Target, flavodoxin: MKKISIIYSSQSGNVEVLANEIYEGAKEAGADVTIKLVHEASKEDVLSADALAFGSPSKNNNNIDQEDLAPFLKQFELTLNENKPVVLFGSYGWDNGEFMEKFKDLMNDYSFKVIGDIAVNEAPSKEELKKSRELGKLLAK

Starting nanobody binder, numbered sequentially along the chain: QVQLQESGGGLVQAGGSLRLSCAASGSTISGSVVTWYRQAPGKQREWVATMLSIGIAQYASSVEGRFTLSRDNAKNTVYLQMNSLKPEDTAVYYCNLYKGGDFYWGQGTQVTVSS

All structures and binding effects described here are computed predictions, not measurements.

## Variant 1

Problem: Say we engineer I56→V into the binder. Gain, loss, or no real change in predicted binding?

Solution: No real change. Neither side chain at this CDR2 position makes lasting contact with the target. The starting design remains the reference for comparison.

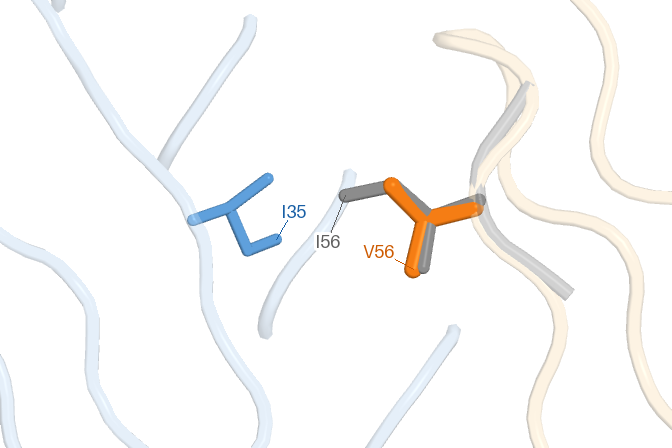
I56→V near target I35, with the old side chain gray, the new one orange and the target blue. Here and below, any dashes link polar atoms that lie close in one sampled model; the discussion ignores those that don't recur across predictions.

## Variant 2

Problem: Is predicted binding gained or reduced with Q58→S?

Solution: Gained. In CDR2, serine keeps glutamine's packing against target L37 and adds a hydrogen bond to target E16, although binder S53 loses its bond to target E24. The short hydroxyl side chain probably suits the E16 carboxylate. This variant becomes the reference.

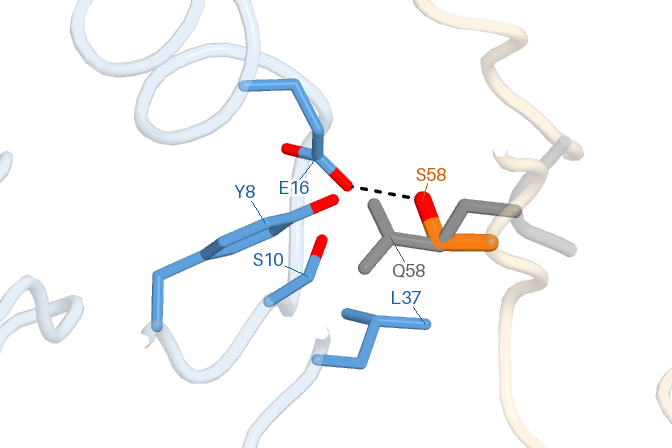
Q58→S beside target Y8, S10, E16 and L37.

## Variant 3

Problem: Is V33→P/I56→F/S58→W/F103→L expected to hold the target more firmly than the reference does?

Solution: No, far less firmly. In the reference, these positions touch target N20, I35, E16 with L37, and V17, respectively. The variant has no reliable bound structure. Bulky rings may crowd CDR2, but no single mutation can be blamed.

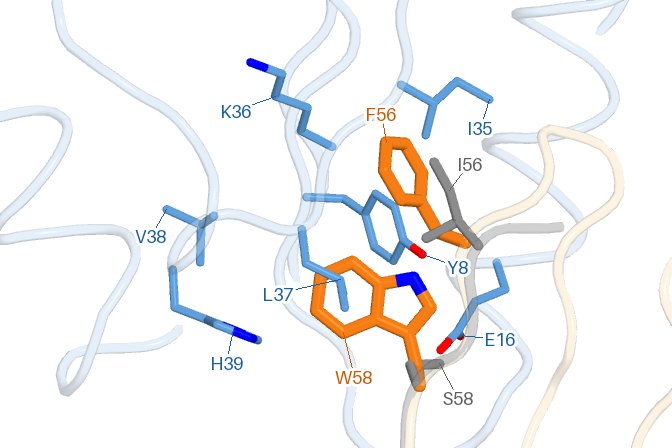
S58→W and I56→F laid onto the reference pose, near target E16, I35 and L37.

## Variant 4

Problem: Say we introduce T50→H. Does the prediction show gain, loss, or no real change?

Solution: A large loss. T50 in CDR2 rests against target E16, and with histidine the binder cannot be placed confidently. The space may be too tight for a ring.

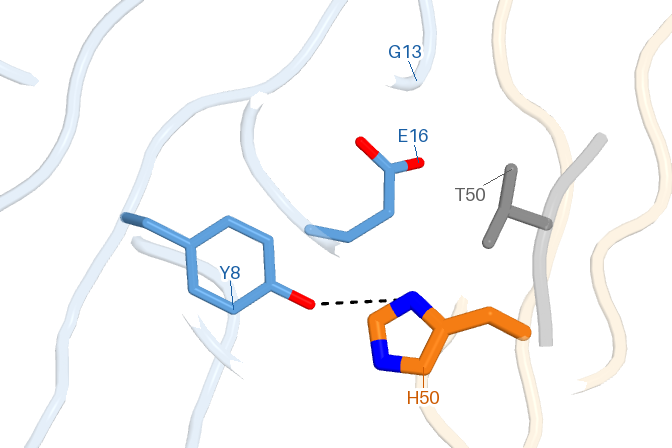
T50→H beside target Y8, G13 and E16.

## Variant 5

Problem: Is modelled binding gained or reduced with Y98→R?

Solution: Greatly reduced. Y98 in CDR3 lies against target V17, E21 and L129 and hydrogen-bonds to E21. Arginine could in principle pair with that glutamate, yet no convincing complex forms, suggesting that charge cannot replace the ring's packing.

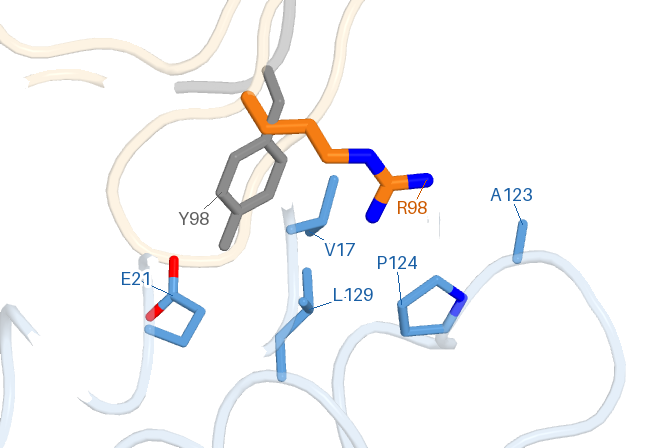
Y98→R near target V17, E21 and L129.

## Variant 6

Problem: Would you expect Y98→N to bind more firmly than the reference?

Solution: No, the prediction is far weaker binding, with no dependable pose. Asparagine can form hydrogen bonds, but is probably too short and polar to bridge target V17, E21 and L129 as tyrosine does.

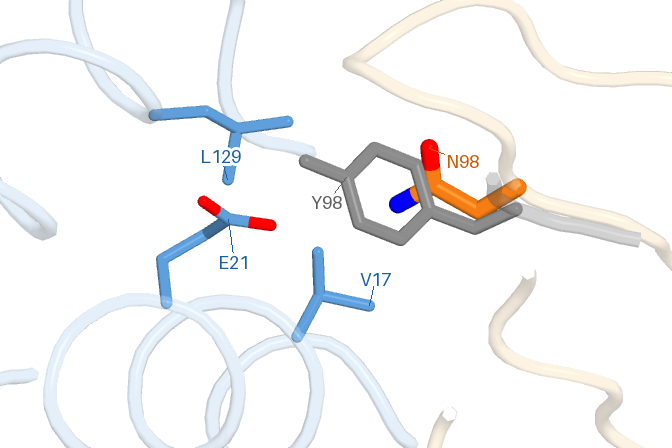
Y98→N near target V17, E21 and L129.

## Variant 7

Problem: Suppose we make V33→I. Gain, loss, or no real change in computed binding?

Solution: No real change. Valine in CDR1 touches target N20, and isoleucine also reaches target V17. The added contact brings no evident benefit, so the reference keeps valine.

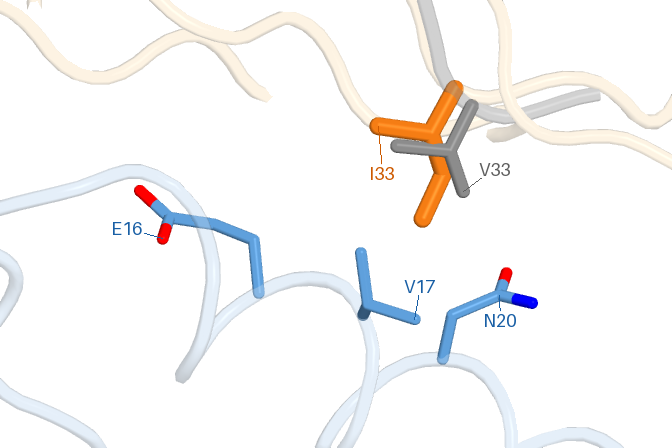
V33→I beside target E16, V17 and N20.

## Variant 8

Problem: Is predicted binding gained or reduced with L52→S/S53→V/G101→S/D102→G?

Solution: Sharply reduced. In the reference, binder L52 nestles against target Y8, E16 and I35, and binder S53 hydrogen-bonds to target N20. In CDR3, G101 grazes the target and D102 forms a salt bridge with target K126. The variant cannot be positioned reliably, perhaps because several useful side chains disappear together.

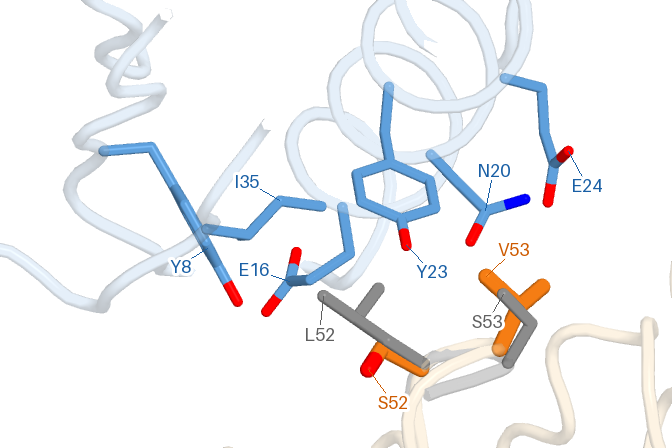
L52→S and S53→V laid onto the reference pose, near target Y8, E16, N20 and I35.

## Variant 9

Problem: Does G101→V give firmer modelled binding than the reference?

Solution: No, about as firm. Glycine only brushes target K126 and L129, whereas valine packs against both. That is apparently too little to matter, and the mutation is not kept.

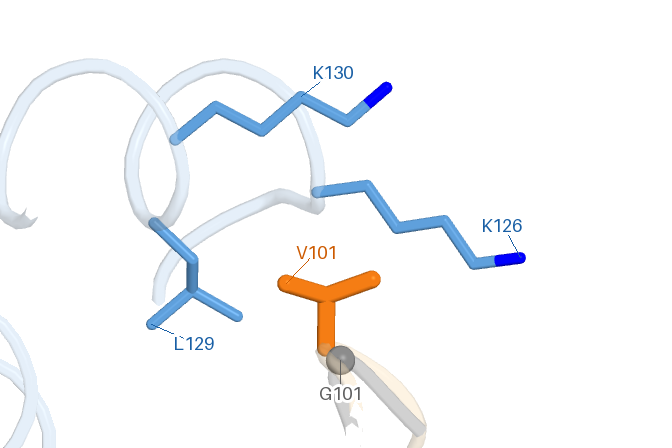
G101→V beside target K126, L129 and K130.

## Variant 10

Problem: Say we engineer G101→Y. Gain, loss, or no real change in predicted binding?

Solution: A large gain. Where glycine hardly made contact, tyrosine lies against target K126, L129 and K130. Its broad ring plausibly covers the leucine and the lysines' hydrocarbon stems more fully than valine can. This variant becomes the reference.

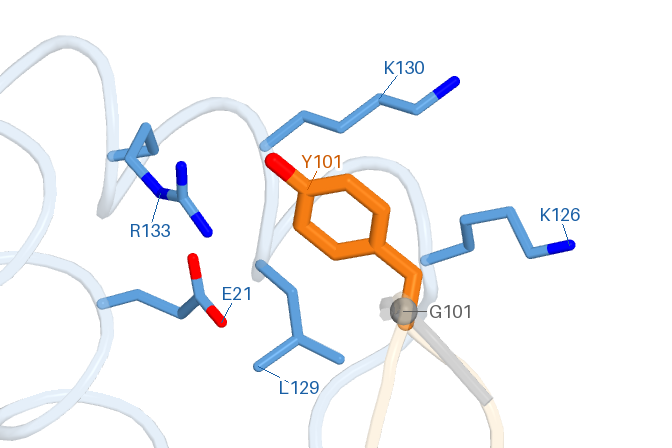
G101→Y beside target K126, L129 and K130.

## Variant 11

Problem: Is computed binding gained or reduced with T50→E/L52→N/Y98→R/Y101→V?

Solution: Greatly reduced. No trustworthy complex emerges. The mutations put a negative charge beside target E16, make the contact with target Y8 and I35 polar, and remove both tyrosines from target L129. Y98→R was damaging alone and might suffice, but the contributions cannot be separated.

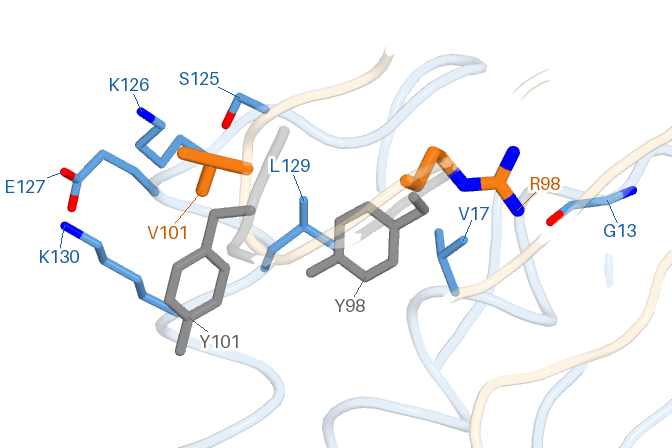
Y98→R and Y101→V laid onto the reference pose, near target V17, K126, L129 and K130.

## Variant 12

Problem: Is I29→V/S53→T/I54→V/I56→V expected to leave the target more firmly bound than the reference does?

Solution: Yes, more firmly. Binder T53 keeps serine's hydrogen bonds to target N20, adds packing there and restores the bond to target E24. Binder L52 now touches N20 too. Position 54 keeps target Y23 but releases I35, position 56 shifts from target I35 to L37, and position 29 in CDR1 still has no steady contact.

Threonine's hydroxyl and methyl offer a plausible explanation, but no variant isolates them. All four mutations enter the reference.

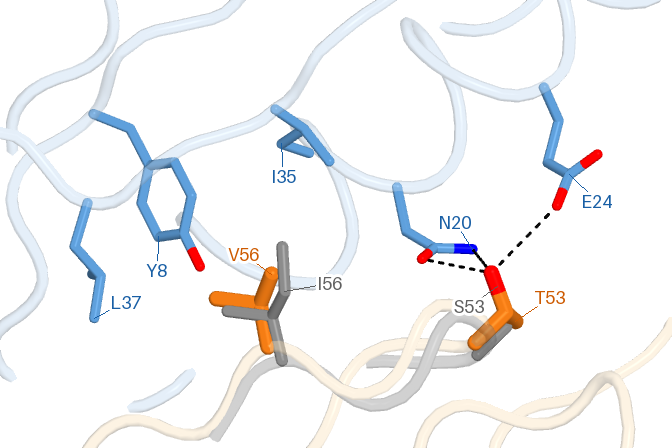
S53→T and I56→V near target N20, E24, I35 and L37.

## Variant 13

Problem: Suppose we introduce Y101→I. Gain, loss, or no real change in modelled binding?

Solution: A loss. In the current reference, tyrosine contacts target E21, K126, L129 and K130. Isoleucine retains only K126 and L129, suggesting that hydrophobicity without a ring's reach is insufficient.

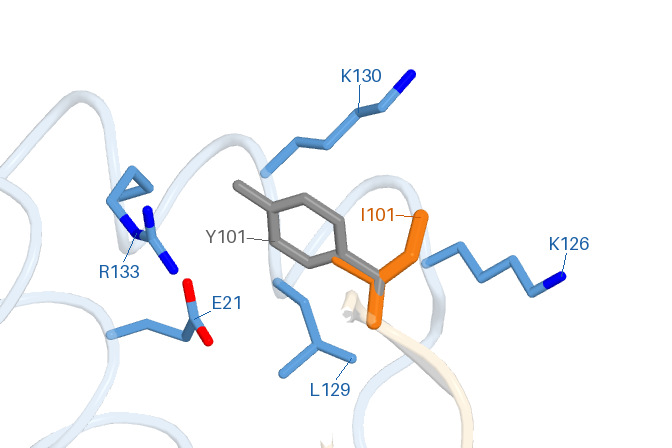
Y101→I beside target E21, K126, L129 and K130.

## Variant 14

Problem: Is predicted binding gained or reduced with V33→L/A57→Y/S58→F/D102→G?

Solution: Much reduced. Position 33 keeps its contacts, while position 57 loses its faint touch on target L37. Binder F58 gains target Y8 but forfeits the hydrogen bond to E16, and binder G102 loses the salt bridge to target K126. Binder W47, L52 and V56 also release target Q11, Y8 and L37, respectively. The lost polar interactions may matter, though neither is tested alone.

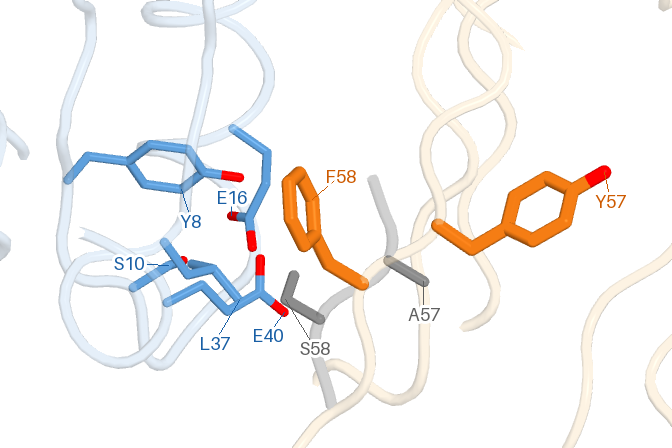
S58→F and A57→Y near target Y8, E16 and L37.

## Variant 15

Problem: Does T53→R/A57→D/Y98→E/F103→Y give firmer computed binding than the reference?

Solution: No, far weaker. No credible pose is found. The mutations alter the side chains facing target N20 and E24, L37, and the V17/L129 patch. Glutamate at position 98 could also repel target E21, although the cause remains unresolved.

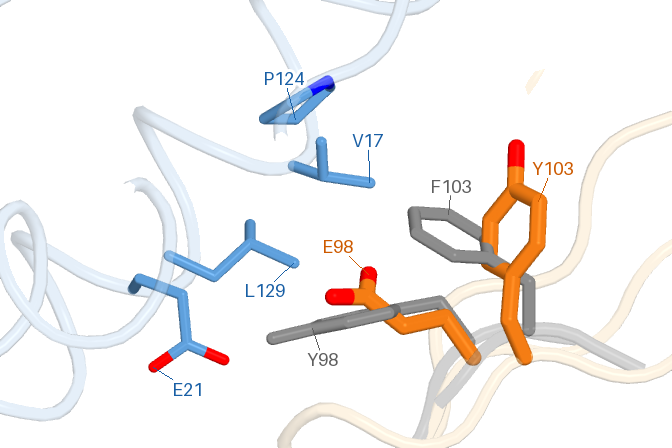
Y98→E and F103→Y laid onto the reference pose, near target V17, E21 and L129.

## Variant 16

Problem: Say we make Y98→D. Gain, loss, or no real change in predicted binding?

Solution: A large loss. Tyrosine's packing and hydrogen bond vanish, leaving aspartate just skimming target V17. Binder Y101 loses target E21, and binder F103 loses target V17. Together with the arginine and asparagine results, this suggests that Y98 anchors CDR3.

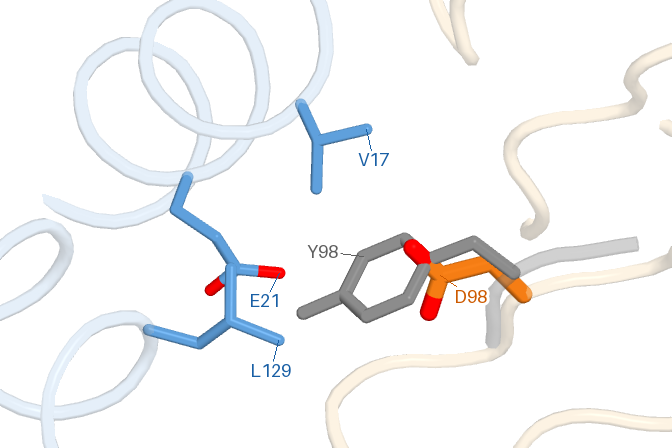
Y98→D near target V17, E21 and L129.

## Variant 17

Problem: Is modelled binding gained or reduced with Y101→W?

Solution: Neither; it is essentially unchanged. Tryptophan keeps tyrosine's contacts and extends to target R133. Either aromatic seems to cover this patch adequately, and the reference keeps tyrosine.

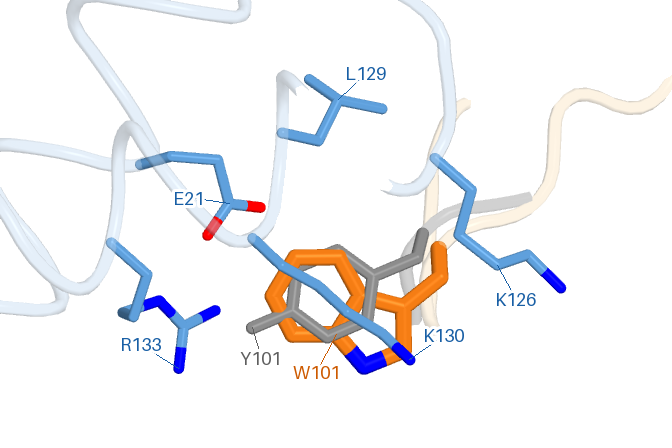
Y101→W beside target E21, K126, L129, K130 and R133.

## Variant 18

Problem: Is V54→W expected to hold the target more firmly than the reference does?

Solution: No, far less firmly. Tryptophan keeps valine's contact with target Y23 and adds I35. However, binder L52 and T53 stop packing against target N20, and T53 loses its hydrogen bond to target E24. The bulky ring probably displaces its CDR2 neighbours.

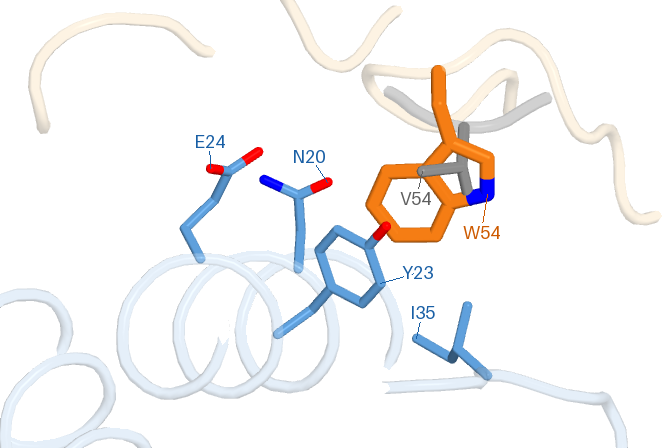
V54→W beside target N20, Y23, E24 and I35.

## What the target wants

The best design is variant 12, which carries I29→V/S53→T/I54→V/I56→V/Q58→S/G101→Y and is predicted to bind far better than the start.

Final sequence: QVQLQESGGGLVQAGGSLRLSCAASGSTVSGSVVTWYRQAPGKQREWVATMLTVGVASYASSVEGRFTLSRDNAKNTVYLQMNSLKPEDTAVYYCNLYKGYDFYWGQGTQVTVSS

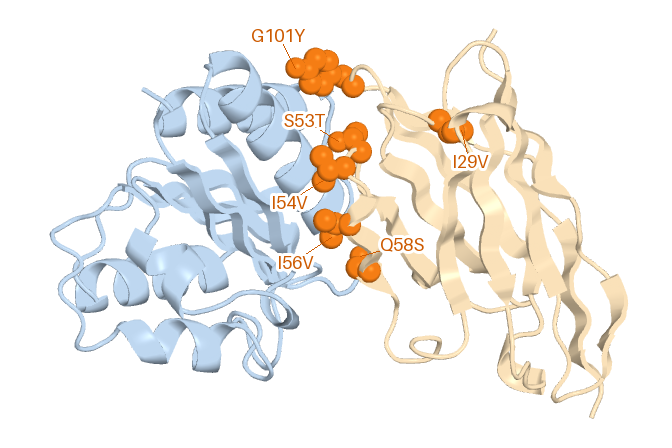
The final complex, with the target pale blue, the binder pale orange and side chains that differ from the start as orange spheres.

In CDR3, the predictions favor tyrosine at 98, spanning target V17, E21 and L129, and a large aromatic, tyrosine or tryptophan, at 101 over target K126, L129 and K130. Binder D102 supplies a salt bridge and F103 adds hydrophobic packing, though neither is varied alone.

In CDR2, they favor compact side chains: threonine at 50 and serine at 58 against target E16, and valine or isoleucine at 54 against target Y23. The best design also has L52 on target Y8 and I35, T53 hydrogen-bonded to target N20 and E24, and the untested framework residue W47 on the target's Q11–G13 loop. Binder positions 33 and 56 accept valine or isoleucine.

The predictions disfavor charged or small polar replacements at 98, histidine at 50 and tryptophan at 54. Extra contact alone is no guarantee of improvement, especially when it costs neighbouring residues their packing and hydrogen bonds.